Sequence changes in an antibody Fv against a Chryseobacterium recombinase

The target was a putative RecA/RadA family phage recombinase from Chryseobacterium sp. 7, possibly a single domain of it.

Target sequence: MKNYIEKGEFLHTVLEDTVKGGDLVIKEDTIGVAVSDGNGIDLCAIAVEGVFELPKATGVALSQGKKAYFISADKTVTGVASGNTLIGYVWETADATNPVVRVKIG

Starting Fv, with heavy (HC) and light (LC) chains each numbered sequentially: VH: QVQLKESGPGLVAPSQSLSITCTVSGFSRTLYVTNWVRQPPGKGLEWLGMIWYNDKKYYNSALKSRLSISKDNSKSQVFLKMNSLHTDDTARYYCARKDTSNSEYWGQGTTLTVSS VL: DIQMTQSPASLSASVGETVTITCRASGNTDKEVAWYQQKQGKSPQLLVYYADELEDGVPSRFSGSGSGTQYSLKINSLQPEDFGSYYCQHNGANSLTFGGGTKLEIK

In silico complex, binder last:
């Protein structure tokens, strides 16, 4: 293949020092998870494919296979589309008491 | 693995206050919810309240006026306080934590006896 | 606000039998129901969440079902280690409520 470059599993970009490894990151329209802490200077990887364990909104049950949305203000995953960003799909059912949810990105 | 241990006063007089500490040890995640549950002798389970990693708190509505839950992340501890104790508050008190969709941990519980 | 009415309060059965425990909710719980086992002298252990999802490590002879206000826990081919108490739980947005419990005794 003469036009193949790479698998496209990682996007490299500068992340602010408020970003920690494991955080969900939105680069323009691209959804990813930070591989390492940002420092505002060096290129860091964000993983743009995979299943990630992310903070879930309190009191929300999310069933396997449903769309997962991100609440920017809370930095949590919800099932409510309005006002939120689609980030992927719920990988395993998380009931209302679960503090996390596994989400497939990419 | 993650382990939870409750510690408290054991015996308390009526009208006094209770303070129970849940200490978390072992590998633990930063995203969690901790529940407090009690069980009177020979009786069923009663939920008391919960505290989330982001400090959101919820209480059993029947007990809310007497309950306070707090945490100290630097010590890996969660605290239950209950005021105005009655003999009916005699029970085994558990803390339980969920930090993943397939992991829930319970302490062994600690017994509180409210007696004069 | 949601009350969970669990039945029966006690149950005797032989090893190898199939038993069913039920919970009725005072309002629609939208499958936000869990089932717990408590063996004598031990802490409760989660069996089923979201009405019918089996917790990892729980034997497949356990199953949950239900929707709306009616929920059940079924234990197929009862084993001696299944002796103990069982509780349903509604886990809502800002509160949790346990059912009254079912004591399962092995004949």
């Amino acid at each position: 293949m003469k036009n193949y470059i790479e698998k496209g599993e990682f996007l490299h970009t500068v992340l602010e020092d408020t970003v920690k490894g494991g955080d969900l990151v939105i680069k323009e329209d691209t959804i990813g998870v930070a591989v390492s802490d940002g420092n505002g200077i060096d290129l860091c990887a964000i993983a743009v494919e995979g299943v990630f364990e992310l903070p879930k909104a309190t009191g929300v049950a999310l069933s396997q296979g449903k769309k997962a949305y991100f609440i920017s203000a809370d930095k949590t995953v919800t099932g409510v589309a309005s006002g939120n960003t689609l980030i992927g799909y719920v990988w395993e059912t998380a009931d209302a008491t679960n503090p996390v949810v596994r989400v497939k990105i990419g | 693995q993650v382990q939870l241990k409750e510690s408290g006063p054991g015996l308390v007089a009526p009208s006094q206050s209770l303070s129970i500490t849940c200490t978390v040890s072992g590998f633990s995640r930063t995203l969690y919810v901790t529940n407090w549950v009690r069980q009177p002798p020979g009786k069923g389970l009663e939920w008391l309240g919960m505290i989330w990693y982001n400090d959101k708190k919820y209480y059993n509505s029947a007990l809310k006026s007497r309950l306070s839950i707090s945490k100290d992340n630097s010590k890996s501890q969660v605290f239950l306080k209950m005021n105005s104790l009655h003999t009916d508050d005699t029970a085994r008190y558990y803390c339980a934590r969920k930090d993943t969709s397939n992991s829930e941990y319970w302490g062994q519980g600690t017994t509180l006896t409210v007696s004069s | 606000d949601i009350q969970m009415t669990q039945s029966p309060a006690s149950l005797s059965a032989s090893v190898g039998e199939t038993v069913t425990i039920t919970c009725r909710a005072s309002g629609n719980t939208d499958k936000e129901v869990a089932w717990y086992q408590q063996k004598q002298g031990k802490s409760p252990q989660l069996l089923v969440y979201y009405a019918d999802e089996l917790e990892d490590g729980v034997p497949s002879r356990f199953s949950g079902s239900g929707s709306g206000t009616q929920y059940s826990l079924k234990i197929n081919s009862l084993q001696p280690e299944d002796f103990g108490s069982y509780y349903c739980q509604h886990n809502g947005a800002n509160s949790l409520t346990f059912g009254g419990g079912t004591k399962l005794e092995i004949k």

All structures and binding effects described here were inferred by computation, and none was observed experimentally.

(1) LC Y49R changed a framework tyrosine that lay against target T93. The mutant was predicted to bind far worse than its parent, the starting design, and was set aside. No reliable binding mode emerged. A flexible, charged arginine may have been a poor substitute for a flat ring beside T93.

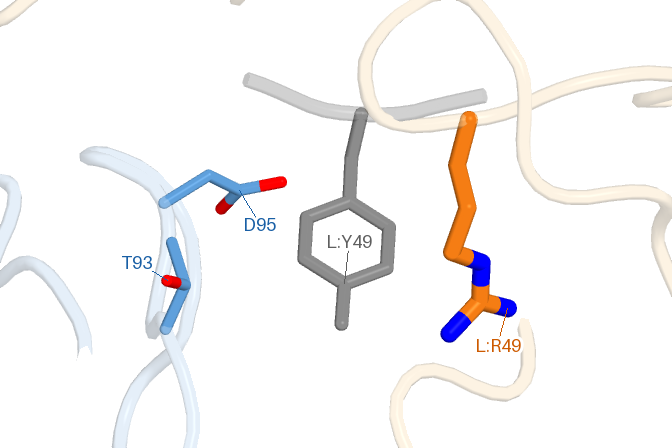
LC Y49R near target T93 and D95, with the old side chain gray, the new one orange and target residues blue. Throughout, dashed lines are the polar contacts of just the one model drawn; the text goes by what most predictions agree on, which may be fewer bonds.

(2) HC W52K replaced the CDR-H2 tryptophan that covered target T58, T97, N98 and P99. Computed binding went down steeply, and the change was dropped. The complex could not be modelled with confidence. Lysine probably lacked the breadth to span these loop residues.

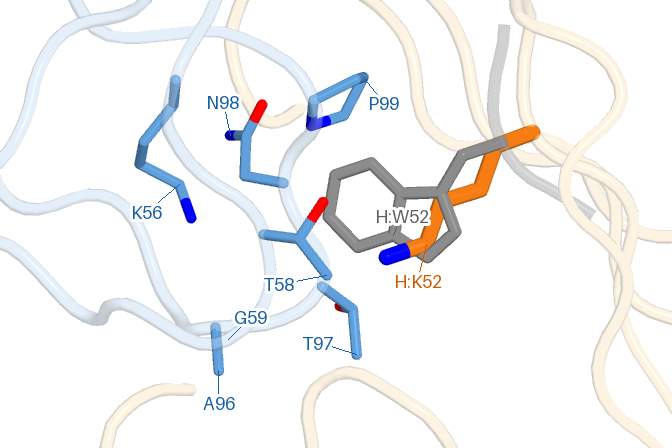
HC W52K with target T58, T97, N98 and P99.

(3) LC Y49Q put a neutral amide in place of the ring contacting target T93. This mutant was expected to be a much weaker binder and was not kept. Its placement was again uncertain, suggesting that losing tyrosine mattered more than arginine's charge had.

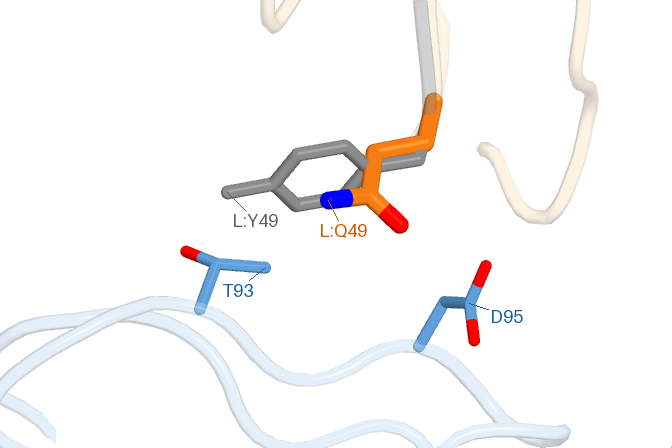
LC Y49Q beside target T93 and D95.

(4) HC Y32Q/LC Y49E/LC Y50N replaced three tyrosines. HC Y32 had grazed target P99, LC Y49 had met T93, and LC Y50 had rested on A61, S63 and T93. The combination was predicted to be severely damaging and was discarded. It gave no dependable complex, plausibly because so much aromatic surface was removed, although no single change could be blamed.

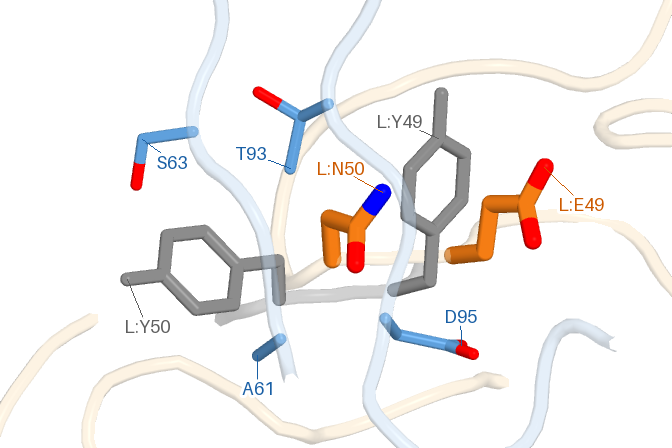
LC Y49E/Y50N with target A61, S63, T93 and D95.

(5) LC Y49F/Y50T altered the same light-chain pair, which together covered target A61, S63 and T93. Predicted binding was far worse, leaving the starting design as the parent. No convincing arrangement was found. A ring at LC 49 was thus not enough, but the loss of its hydroxyl could not be separated from the loss of the neighboring ring.

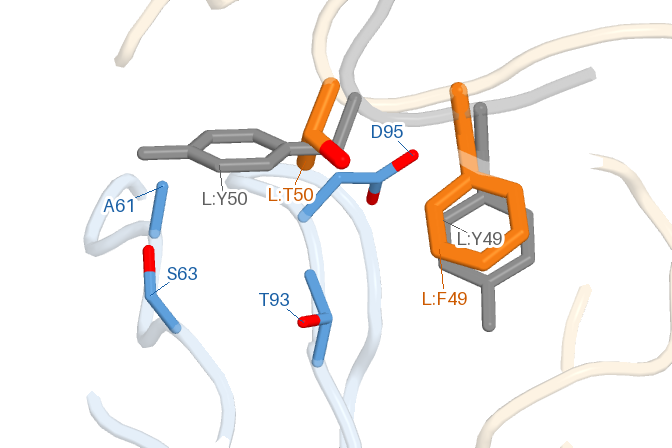
LC Y49F/Y50T with target A61, S63, T93 and D95.

(6) LC E32D shortened a CDR-L1 acid that lightly touched target A61 and A96. The mutant was predicted to bind better and became the parent. Aspartate made the same marginal contacts, so these did not explain the gain.

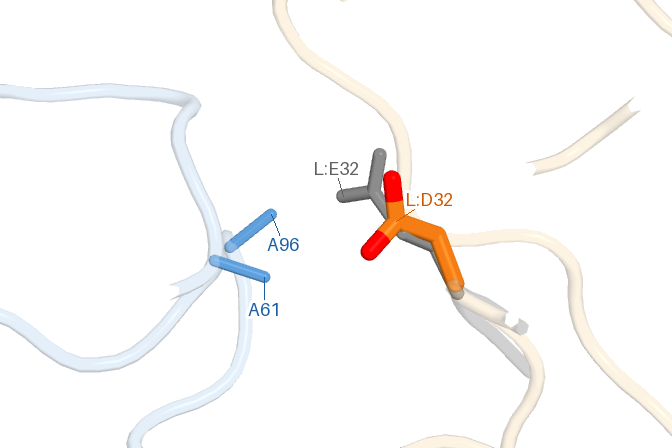
LC E32D near target A61 and A96.

(7) HC L31Y changed the CDR-H1 leucine resting on target P55 and V100. Computed binding went up, and the change was carried forward. Tyrosine kept both contacts, while HC Y53 lost its packing on target P99. The broader ring probably covered the nonpolar proline and valine more fully.

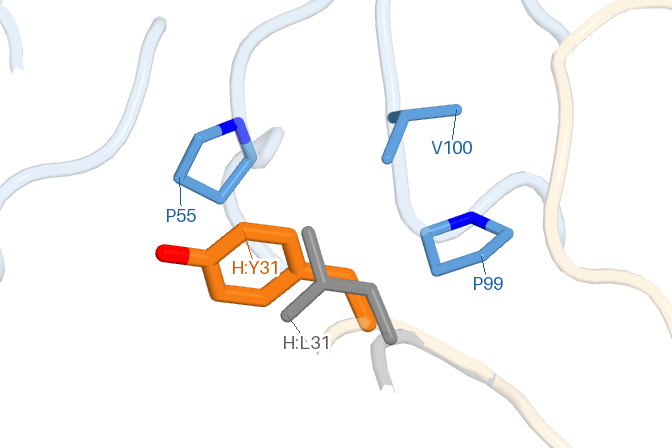
HC L31Y with target P55, P99 and V100.

(8) HC V33T/Y58F changed a CDR-H1 valine lying on target P99 and a CDR-H2 tyrosine that skimmed T58. The pair was predicted to bind more tightly and was adopted. HC T33 hydrogen-bonded to the backbone of target T97, and HC F58 and K56 settled against T58, although LC N91 lost its packing on T97. Threonine's added hydroxyl or the closer ring contact could each have helped.

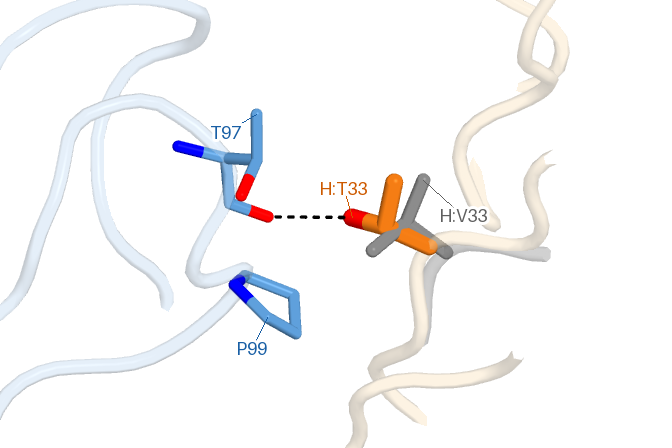
HC V33T with target T97 and P99.

(9) HC E104D/LC E53N changed a CDR-H3 acid with no stable target contact and a CDR-L2 acid that packed against and hydrogen-bonded to target T93. The mutant was expected to be a weaker binder and was not retained. LC N53 only brushed T93. HC S101 and N102 lost their hydrogen bonds to target E92, with N102 bonding instead to N98 and the T93 backbone. This CDR-H3 rearrangement may have been costly, but it could not be assigned to either change.

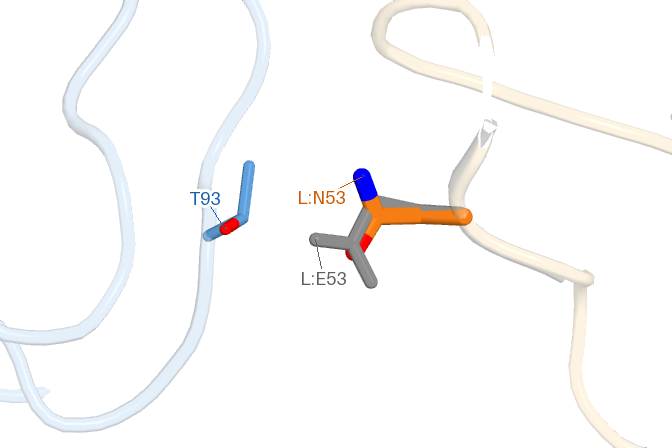
LC E53N beside target T93.

(10) LC L96R replaced a CDR-L3 leucine in contact with target T97. The change was predicted to be highly damaging and was rejected. Arginine still reached T97, but HC W52 lost its packing on T97 and N98. The long, charged side chain probably disturbed the tryptophan's fit.

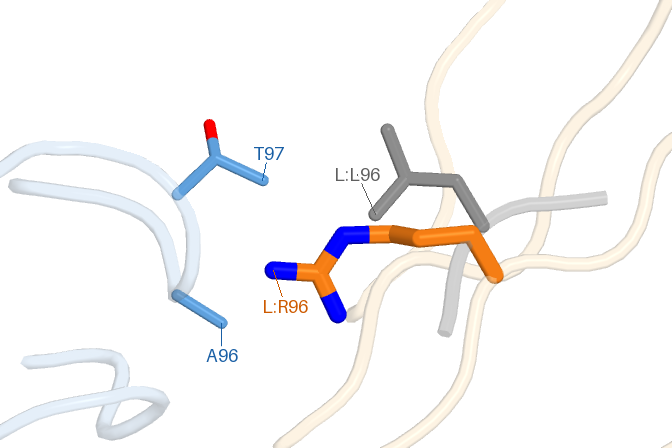
LC L96R with target A96 and T97.

(11) HC W52I/LC A93P changed the tryptophan spanning target T58 and T97–P99, and a CDR-L3 alanine lying on G59. Computed binding fell sharply, so the parent stood. Isoleucine retained only T58, from which HC K56 and F58 withdrew, and proline scarcely reached G59. LC D32 bonded to the target A96 backbone but came near the like-charged D95. Lost packing was the likeliest cause.

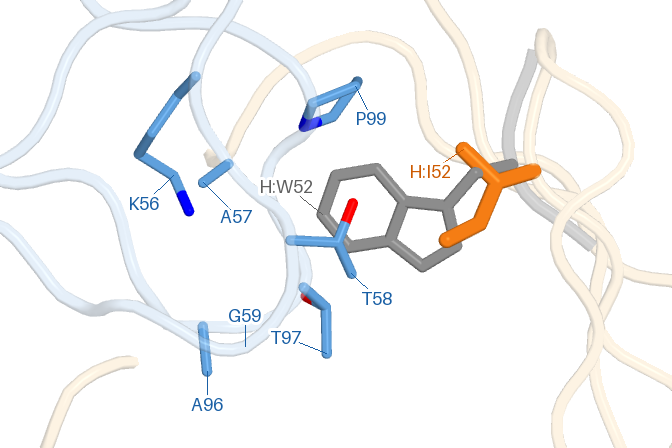
HC W52I with target T58, G59, T97 and P99.

(12) LC E53N/N94D changed the glutamate bonded to target T93 and a CDR-L3 asparagine with no lasting target contact. Predicted binding was essentially unchanged, and the parent was kept. LC D94 made no steady contact, and N53 barely met T93. HC N102 again traded target E92 for N98 and the T93 backbone, perhaps offsetting the lost bond.

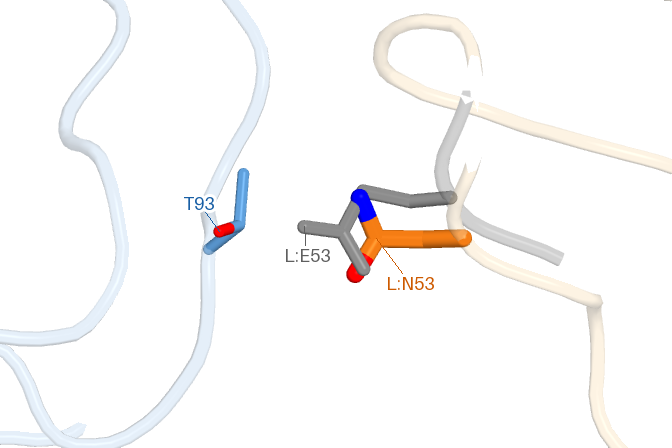
LC E53N and target T93.

(13) HC T34V/HC S103A/LC E53N combined changes at two positions lacking steady target contacts, in CDR-H1 and CDR-H3, with replacement of the glutamate on target T93. The mutant was predicted to bind better and became the parent. HC V34 and A103 stayed off the target, and LC N53 only grazed T93. However, HC T33 packed on target P99, HC T100 hydrogen-bonded to target E53, and HC N102 exchanged E92 for the T93 backbone. Since LC E53N had accompanied worse and unchanged predictions, the heavy-chain changes may have helped by adjusting the loops, though neither was tested alone.

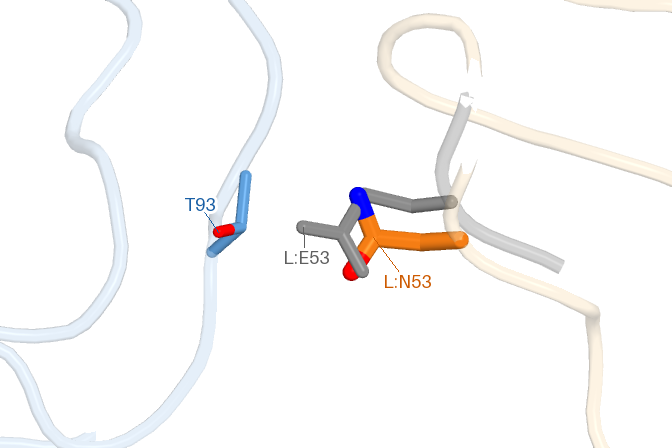
LC E53N next to target T93.

(14) LC Y50K/L96V changed the CDR-L2 tyrosine, now hydrogen-bonded to target S63 and lying on T93, and the leucine on T97. This mutant was predicted to bind more weakly and was dropped. Lysine lay along A61 and T93 without the S63 bond, while valine hardly reached T97. Either loss could have contributed.

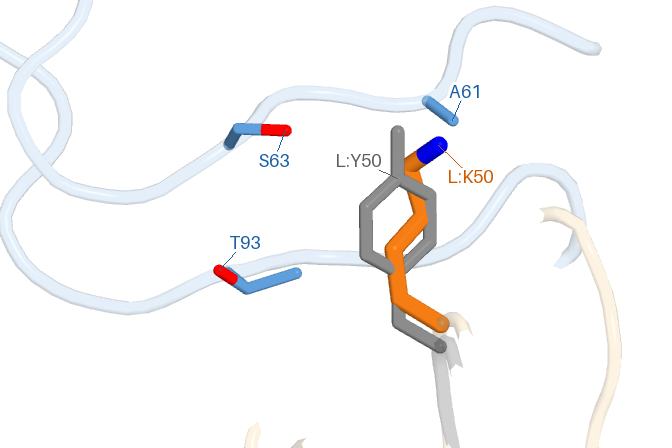
LC Y50K with target A61, S63 and T93.

(15) HC W52Y/LC Y50R replaced the tryptophan over target T58 and T97–P99 and the tyrosine on S63 and T93. Computed binding went down, and neither change was kept. Arginine preserved the S63 bond and touched A61, T93 and D95, but HC Y52 held only T58. The smaller ring's failure to cover T97–P99 was a plausible, though unisolated, cause.

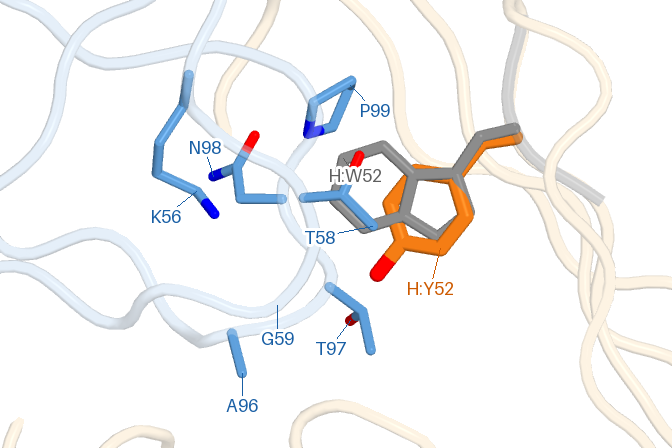
HC W52Y with target T58, T97, N98 and P99.

(16) LC L96V alone shortened the leucine contacting target T97. It was predicted to be tolerated, with no clear gain, and the parent remained. Valine made only slight contact, and CDR-H3 lost hydrogen bonds to target E92, T93 and N98. HC M50 packed on T97, possibly compensating. The result pointed to LC Y50K as the main liability in mutant 14.

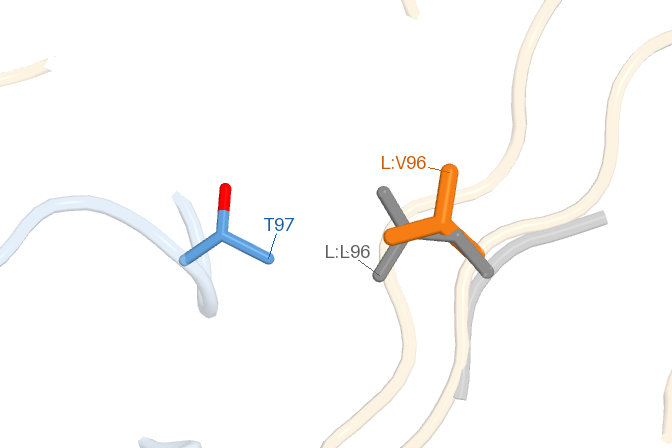
LC L96V beside target T97.

(17) HC W52I alone replaced the ring system covering target T58 and T97–P99. The mutant was expected to be a far weaker binder and was discarded. Isoleucine again touched only T58, while HC K56 and F58 left T58 and HC T33 left P99. Hydrophobicity alone appeared insufficient, and tryptophan probably also supported its neighbors' contacts.

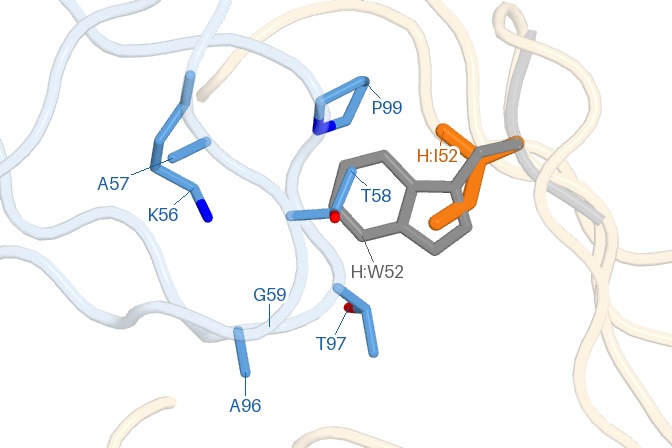
HC W52I against target T58, T97 and P99.

(18) HC Y32H/LC N91I changed a CDR-H1 tyrosine at the edge of target P99 and a CDR-L3 asparagine on T97. Computed binding stayed about level, and the pair was not adopted. Histidine still grazed P99, and isoleucine covered D95, A96 and T97. HC S101 lost its hydrogen bonds to target E53 and E92, which may have cancelled the benefit of added packing.

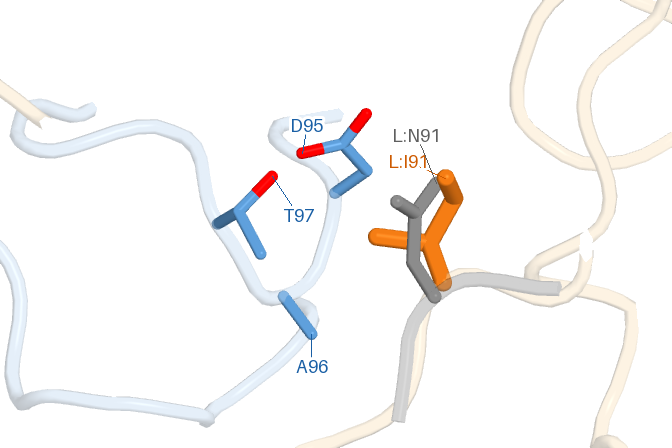
LC N91I with target D95, A96 and T97.

The best design was mutant 13, carrying HC L31Y/V33T/T34V/Y58F/S103A and LC E32D/E53N. It was predicted to bind far better than the starting design, with a confidently modelled interface.

Final sequence: VH: QVQLKESGPGLVAPSQSLSITCTVSGFSRTYYTVNWVRQPPGKGLEWLGMIWYNDKKFYNSALKSRLSISKDNSKSQVFLKMNSLHTDDTARYYCARKDTSNAEYWGQGTTLTVSS VL: DIQMTQSPASLSASVGETVTITCRASGNTDKDVAWYQQKQGKSPQLLVYYADNLEDGVPSRFSGSGSGTQYSLKINSLQPEDFGSYYCQHNGANSLTFGGGTKLEIK

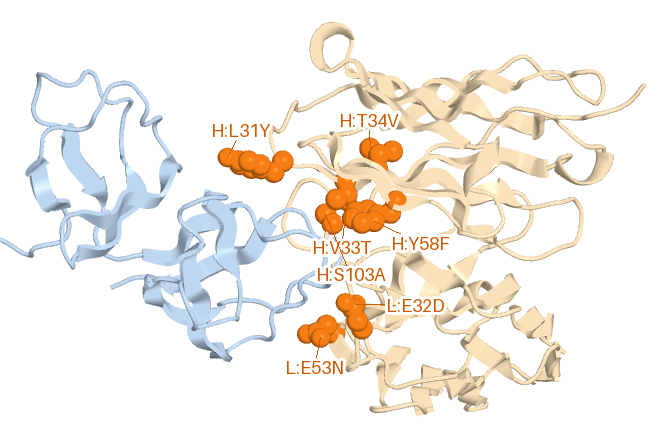
The final complex, with the target pale blue, the binder pale orange and side chains that differ from the start as orange spheres.

Overall, the predictions favored broad aromatic side chains over the target's loops, chiefly tryptophan at HC 52 across T58 and T97–P99. They also favored tyrosine at HC 31 on target P55 and V100, and at LC 50 on S63 and T93. Tyrosine was preferred at LC 49 too, although it was not among the final design's main contacts. Leucine or valine at LC 96 suited target T97, and HC T33 and F58, adopted together, served the T97 backbone and T58.

Polar contacts completed the modelled interface. HC K98 formed a salt bridge with target D95, and HC T100, S101 and N102 hydrogen-bonded to target E53, E92, T93 and N98, though these four binder residues were never varied. Aspartate was favored over glutamate at LC 32, despite ending up near target D95. The predictions argued against smaller residues at HC 52, arginine at LC 96 and removal of the rings at LC 49 and 50. Extra contacts did not by themselves improve computed binding when others were lost in exchange.